# Substitutions in a minibinder against Regulator of sigma D

The target is Regulator of sigma D, from Pseudomonadota.

Target sequence: MPSDTNSQAPSERRARTRKEIKQLIEERNSVLMQYYNLAKHTEDPENDLDSTVELLEEFCQELVDYMATGHFEIYRRIEDGNERRDEITQLAKKIMPRINTTTQIAVAFNDLYDDTSNINSDAFNQLPNYLAKLGEELATRIDLEDKFINTLLMANTPPELSAVSA

Starting minibinder sequence: SERFRRAIAKVRSYIRELRSVPIRKAVRNVLSKVEIRIAGMDEDDEEALELAENMADFLEVIADYYRAKQ

All structures and binding effects described here are computed predictions, and it would take experiments to confirm them.

1. The first mutant carries F58T, in helix 3 of the binder, and the modelled interface deteriorates sharply. In the starting design, which serves as the parent sequence, F58 rests against target residues M67, A68 and H71. With threonine there, the binder can no longer be placed on the target with confidence, so there are no new contacts to interpret. A phenyl ring offers a broad nonpolar face to this patch of target helix, and a short, polar threonine probably leaves much of the patch uncovered. F58 stays.

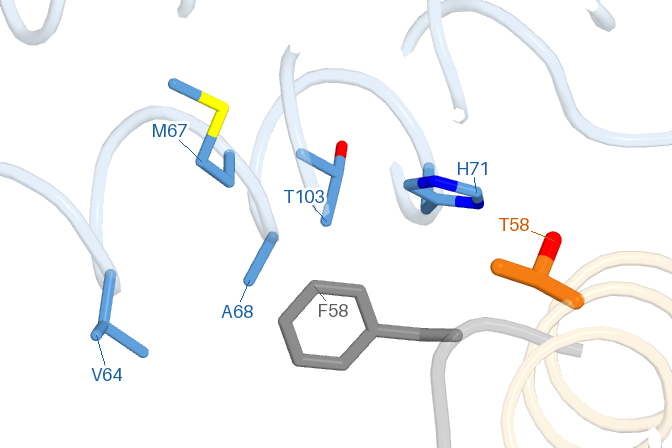
F58T, with the mutant laid onto the earlier design's pose, showing the old side chain in gray, the new one in orange and target residues V64, M67, A68, H71 and T103 in blue. Throughout, dashed lines are the polar contacts of just the one model drawn; a bond that most other predictions lack is treated as absent in the text.

2. F58I puts isoleucine at the same position, and by the model this mutant is far less likely to bind than the parent sequence. Again, no reliable arrangement emerges to replace the ring's contacts with target M67, A68 and H71. Isoleucine is strongly hydrophobic, so the polarity of threonine is unlikely to be the whole explanation for the previous result. The site appears to need the reach or flat shape of the ring as well, and the substitution is dropped.

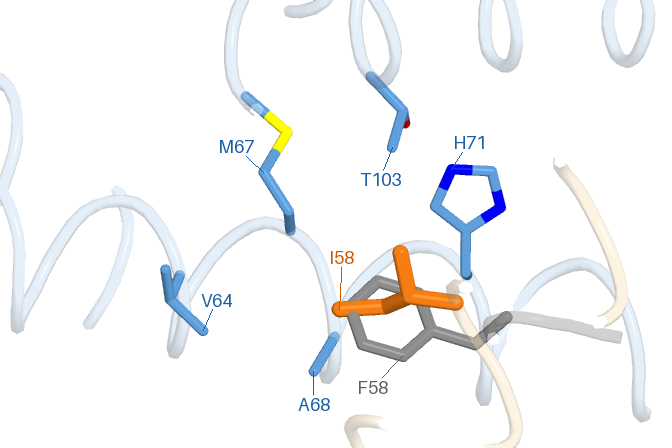
The binder's F58I substitution beside target residues V64, M67, A68, H71 and T103.

3. With N54G, one turn earlier in helix 3, the modelled interface improves. The binder's asparagine lies against target F72, whereas glycine only grazes target H71, F72 and R76. Added contact therefore does not explain the gain, and glycine usually costs a helix some stability. One possible reading is that a polar amide fits awkwardly beside the target's aromatic ring, and removing it lets the helices settle together more comfortably. The N54G mutant becomes the parent sequence.

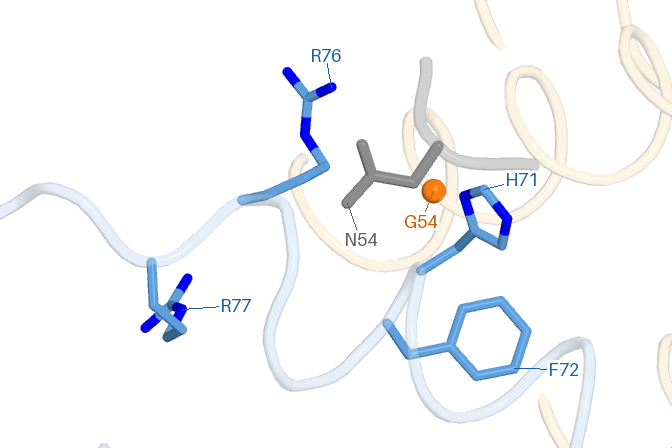
N54G in the binder, with target residues H71, F72, R76 and R77.

4. V61W, further along helix 3, is expected to hurt binding badly. The binder's valine nestles among target N100, T103 and Q104, with a backbone hydrogen bond to Q104. Tryptophan still meets T103 and Q104 but gives up both the N100 contact and that bond. A backbone hydrogen bond appears between binder F58 and target H71 without rescuing the mutant. The large indole is probably too bulky for a place where the helices run close together, and valine is retained.

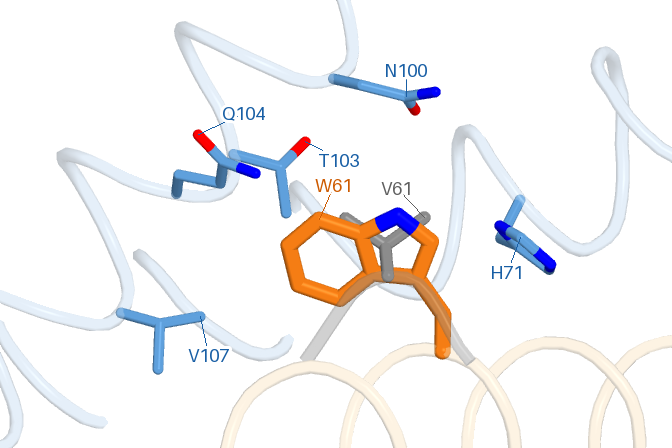
V61W in the binder, with target residues H71, N100, T103, Q104 and V107.

5. G54A adds a methyl group at binder position 54, and the mutant is about level with the parent sequence by the score. Alanine leans on target F72, which glycine only brushes. Elsewhere, binder E47 gains a salt bridge to target R76 and binder Y65 a hydrogen bond to target D111, while binder E50 loses its salt bridge to target R16. There seems to be room for a methyl group, although the new contacts bring no net benefit. The parent sequence keeps G54.

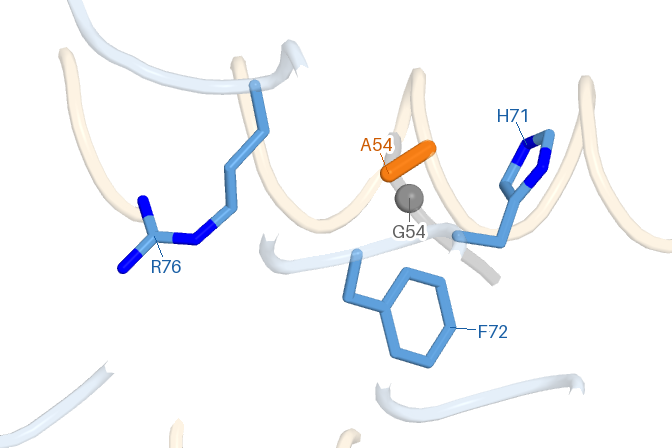
The binder's G54A substitution alongside target H71, F72 and R76.

6. The V61L mutant is far inferior by the score. Leucine preserves valine's contacts with target N100 and T103 and the backbone hydrogen bond to Q104, but it no longer fits snugly against Q104. The binder's nearby tyrosines also change partners: Y65 leaves target Q104 and gains contact and a hydrogen bond with D111, while Y66 loses target V107. Together with V61W, this suggests a tight space in which even one extra carbon can disturb the neighboring packing. V61 stays.

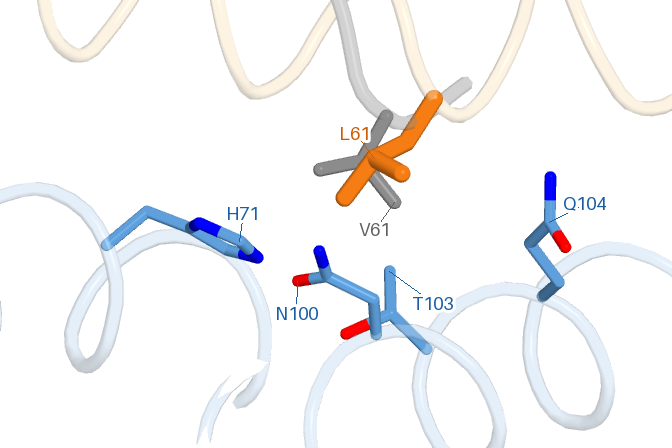
V61L in the binder, shown with target H71, N100, T103 and Q104.

7. N29T, in helix 2 of the binder, is expected to hurt. Asparagine both touches target Q61 and forms a hydrogen bond with it. Threonine maintains the contact without the bond, and binder I23 also loses touch with target N110. Although threonine has a hydroxyl group, it is shorter and branches close to the backbone, so it probably cannot present that group where the asparagine amide sits. The substitution is not carried forward.

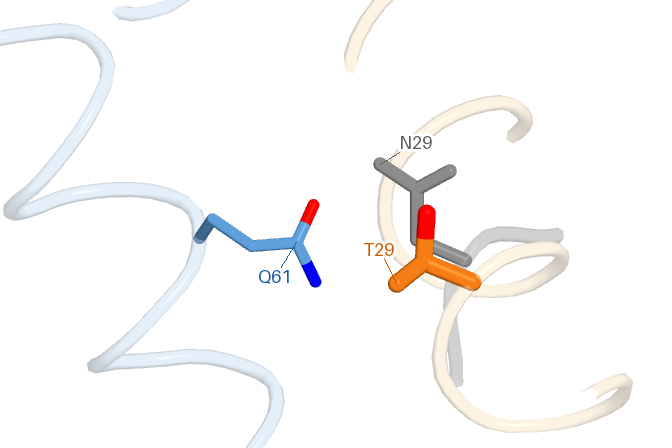
The binder's N29T substitution next to target Q61.

8. E46Q removes a negative charge near the start of helix 3, leaving predicted binding essentially unchanged. In the parent sequence, E46 forms a salt bridge with target R16, whereas glutamine makes only glancing contact with target D80. The bridge may contribute little, as is common for ion pairs exposed to water. Alternatively, its loss may be offset by having less negative charge near the target's acidic residues. E46 is kept.

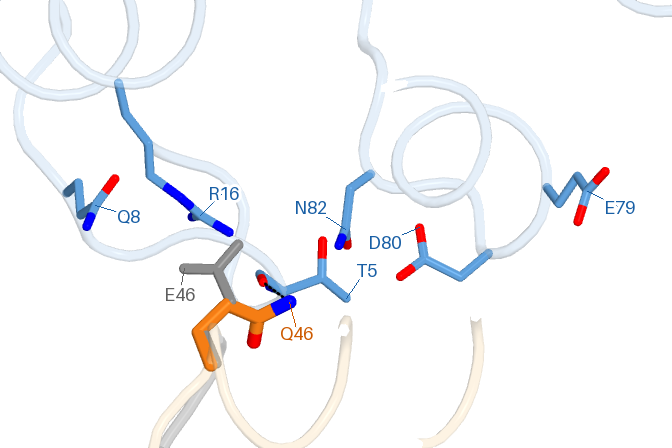
E46Q in the binder, with target residues including Q8, R16, E79 and D80.

9. R37M replaces an arginine in helix 2, and the mutant is less likely to bind, by the model. Binder R37 makes a salt bridge with target E73, while methionine finds no lasting partner on the target. A hydrogen bond gained between binder Y65 and target D111 does not make up the difference. Methionine is long and flexible but neutral, so the missing charge is a plausible cause. The contrast with E46Q suggests that salt bridges in a model differ in value. R37 remains.

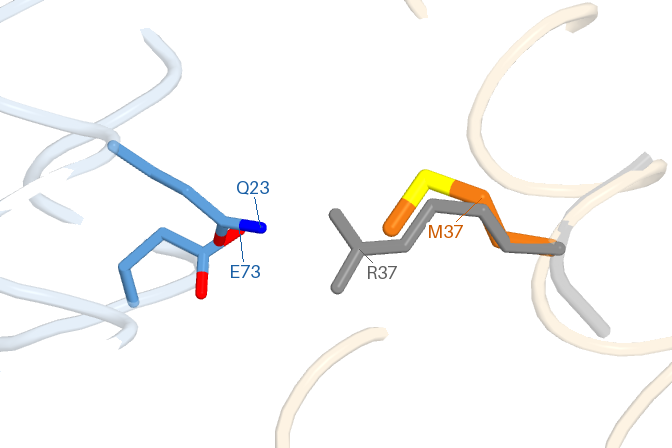
The binder's R37M substitution with target Q23 and E73.

10. When I62M is introduced in helix 3, the modelled interface deteriorates greatly. Both isoleucine and methionine sit against target V107, and binder P22 even gains a contact with target D115, so the contacts do not explain the result. Perhaps the compact, branched isoleucine fills this space in a way that a flexible, unbranched chain cannot. The parent sequence retains I62.

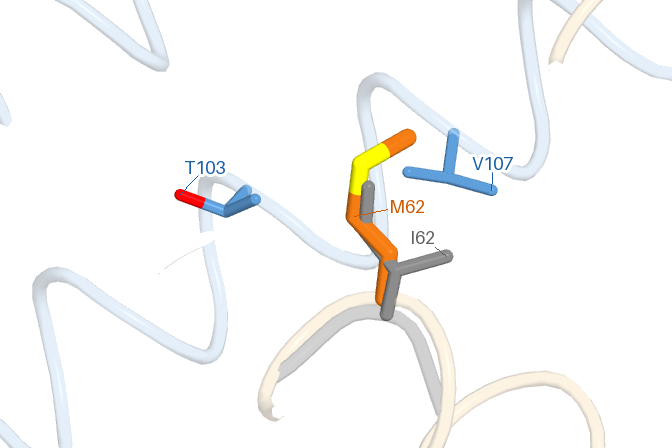
I62M in the binder, beside target T103 and V107.

11. F58V returns to binder position 58, now with N54G in place, and is expected to hurt severely. In this parent sequence the phenyl ring touches target T103 as well as M67, A68 and H71. With valine, the model finds no trustworthy placement for the binder. The ring seems to span a gap between two target helices, which valine would be too short to do. The mutant is set aside.

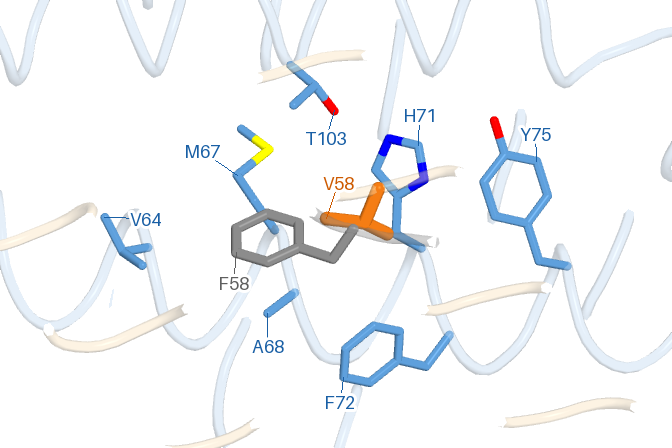
F58V in the binder, with target V64, M67, A68, H71, F72, Y75 and T103.

12. F58Q gives a mutant that is also far inferior to the parent sequence by the score. The ring's contacts with target M67, A68, H71 and T103 give way to a complex too uncertain to interpret. Glutamine reaches further than valine, but it would bring a polar amide into a largely nonpolar site. Since threonine, isoleucine, valine and glutamine all fare so poorly, the simplest inference is that a large aromatic surface matters here. F58 is kept.

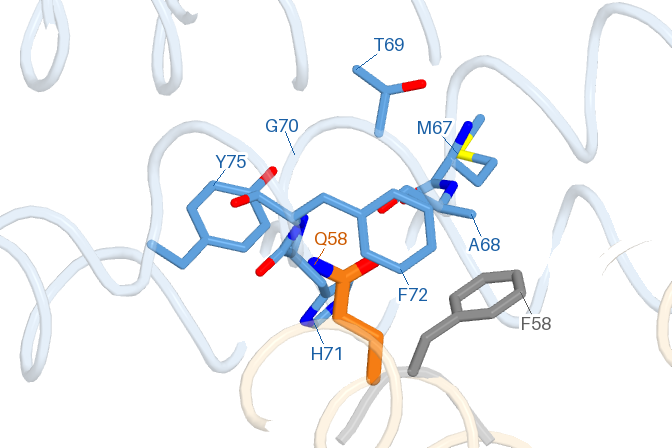
F58Q, with the mutant laid onto the earlier design's pose, near target residues including M67, A68, H71 and F72.

13. R24G, in the loop before helix 2, makes the binder more likely to bind, by the model. The arginine has no consistent contact with the target, and glycine only skims target N110, D111 and D114. The larger changes involve its neighbors: binder K25 and A26 gain backbone hydrogen bonds to target D114, and A26 also comes against target Q61. In exchange, binder I23 leaves target V107 and N110, and binder V30 leaves target F72. Glycine permits backbone angles that other residues disfavor, which may let the loop rearrange and bring the start of helix 2 toward the target's aspartate. R24G joins N54G in the parent sequence.

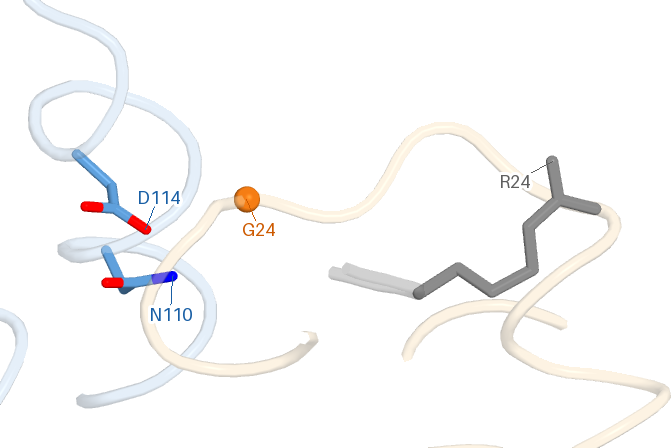
R24G, with the old binder laid onto the new pose, beside target N110 and D114.

14. Y65L, near the end of helix 3, is expected neither to help nor to hurt appreciably. The binder's tyrosine lies along target Q104, V107 and A108 and forms a hydrogen bond with D111. Leucine keeps the Q104 and V107 contacts and loses the others, while binder G24 gains a backbone hydrogen bond to target D111. The tyrosine's hydrogen bond thus looks dispensable, either because nonpolar contact does most of the work or because the new bond compensates. With no clear gain, Y65 stays.

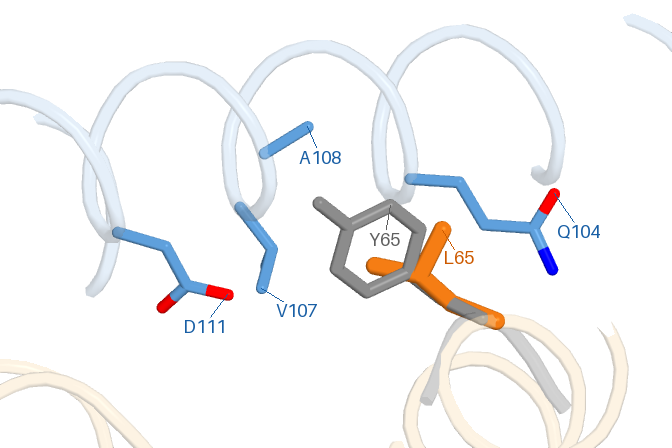
The binder's Y65L substitution with target Q104, V107, A108 and D111.

15. With Y65I, the modelled interface deteriorates relative to the parent sequence. Like leucine, isoleucine touches target Q104 and V107 and lacks tyrosine's A108 contact and D111 hydrogen bond, so those losses alone cannot account for the outcome. This time, however, no new bond appears at binder G24. Isoleucine also branches nearer the backbone and suits a helix less well than leucine does. Either difference could contribute, and tyrosine is retained.

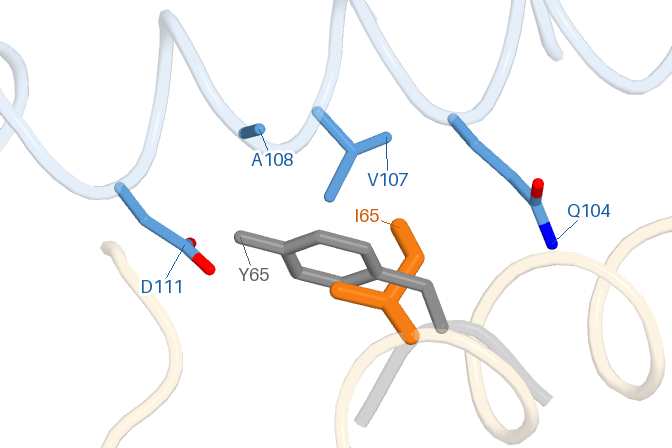
Y65I in the binder, shown against target Q104, V107, A108 and D111.

16. G54M places a long side chain at binder position 54, and by the model the mutant is much less likely to bind. Glycine lightly touches target H71, F72 and R76, whereas methionine presses against R76. That target arginine also gains a contact with binder L51 and ends up near binder R37, bringing positive charges together. Binder V30 gains contact with target V64, but binder E47 loses its packing against target R16, and binder Y65 its hydrogen bond to target D111. Given that glycine and alanine perform alike and asparagine less well, bulk here probably forces unfavorable adjustments across the interface. G54 is kept.

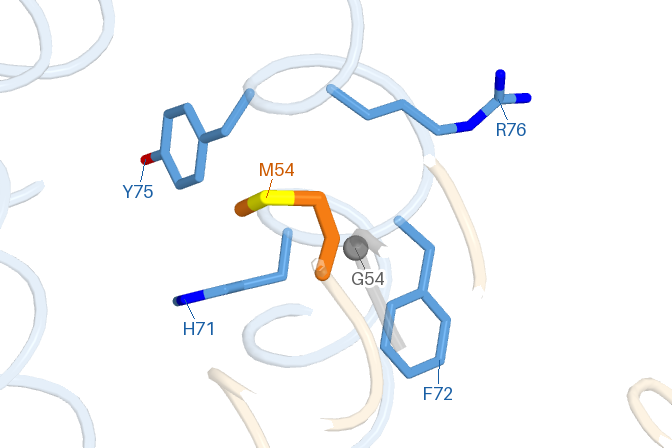
G54M in the binder, with target H71, F72, Y75 and R76.

The best design overall is R24G/N54G. It is far superior to the starting design by the score, and its interface is predicted with confidence.

Final sequence: SERFRRAIAKVRSYIRELRSVPIGKAVRNVLSKVEIRIAGMDEDDEEALELAEGMADFLEVIADYYRAKQ

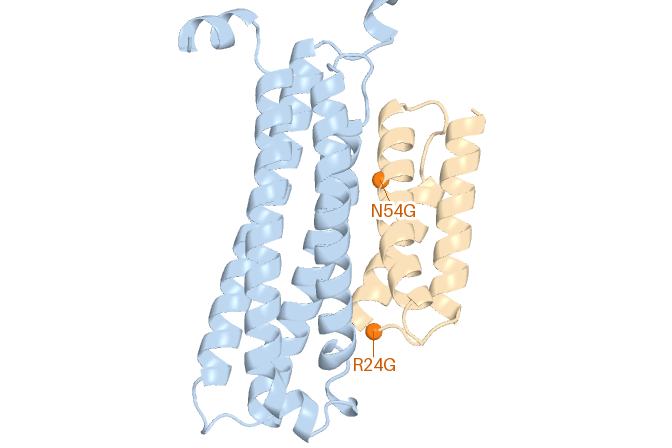
The whole final complex, with the target in pale blue, the binder in pale orange and the R24G/N54G substitutions as orange spheres.

Against this target, the predictions favor a binder whose helix 3 presents a closely fitted hydrophobic face. Its center is the aromatic ring of F58, which covers target M67, A68, H71, F72 and T103 in the final model. Beside it, compact branched side chains are preferred: V61 against target N100, T103 and Q104, and I62 against target V107. Binder position 65 accepts tyrosine or leucine over target Q104 and V107.

Around that core, the predictions favor glycine or alanine at binder position 54 and glycine at position 24, where the neighboring backbone can then bond to target D114. They also favor N29 for its hydrogen bond to target Q61, and arginine over methionine at binder position 37, although its salt bridge to target E73 is not among the final contacts. Binder position 46 tolerates glutamate or glutamine. The changes to avoid in the binder, by the model, are smaller or polar replacements for the ring at 58, larger side chains at 61, methionine at 54 or 62, isoleucine at 65 and threonine at 29.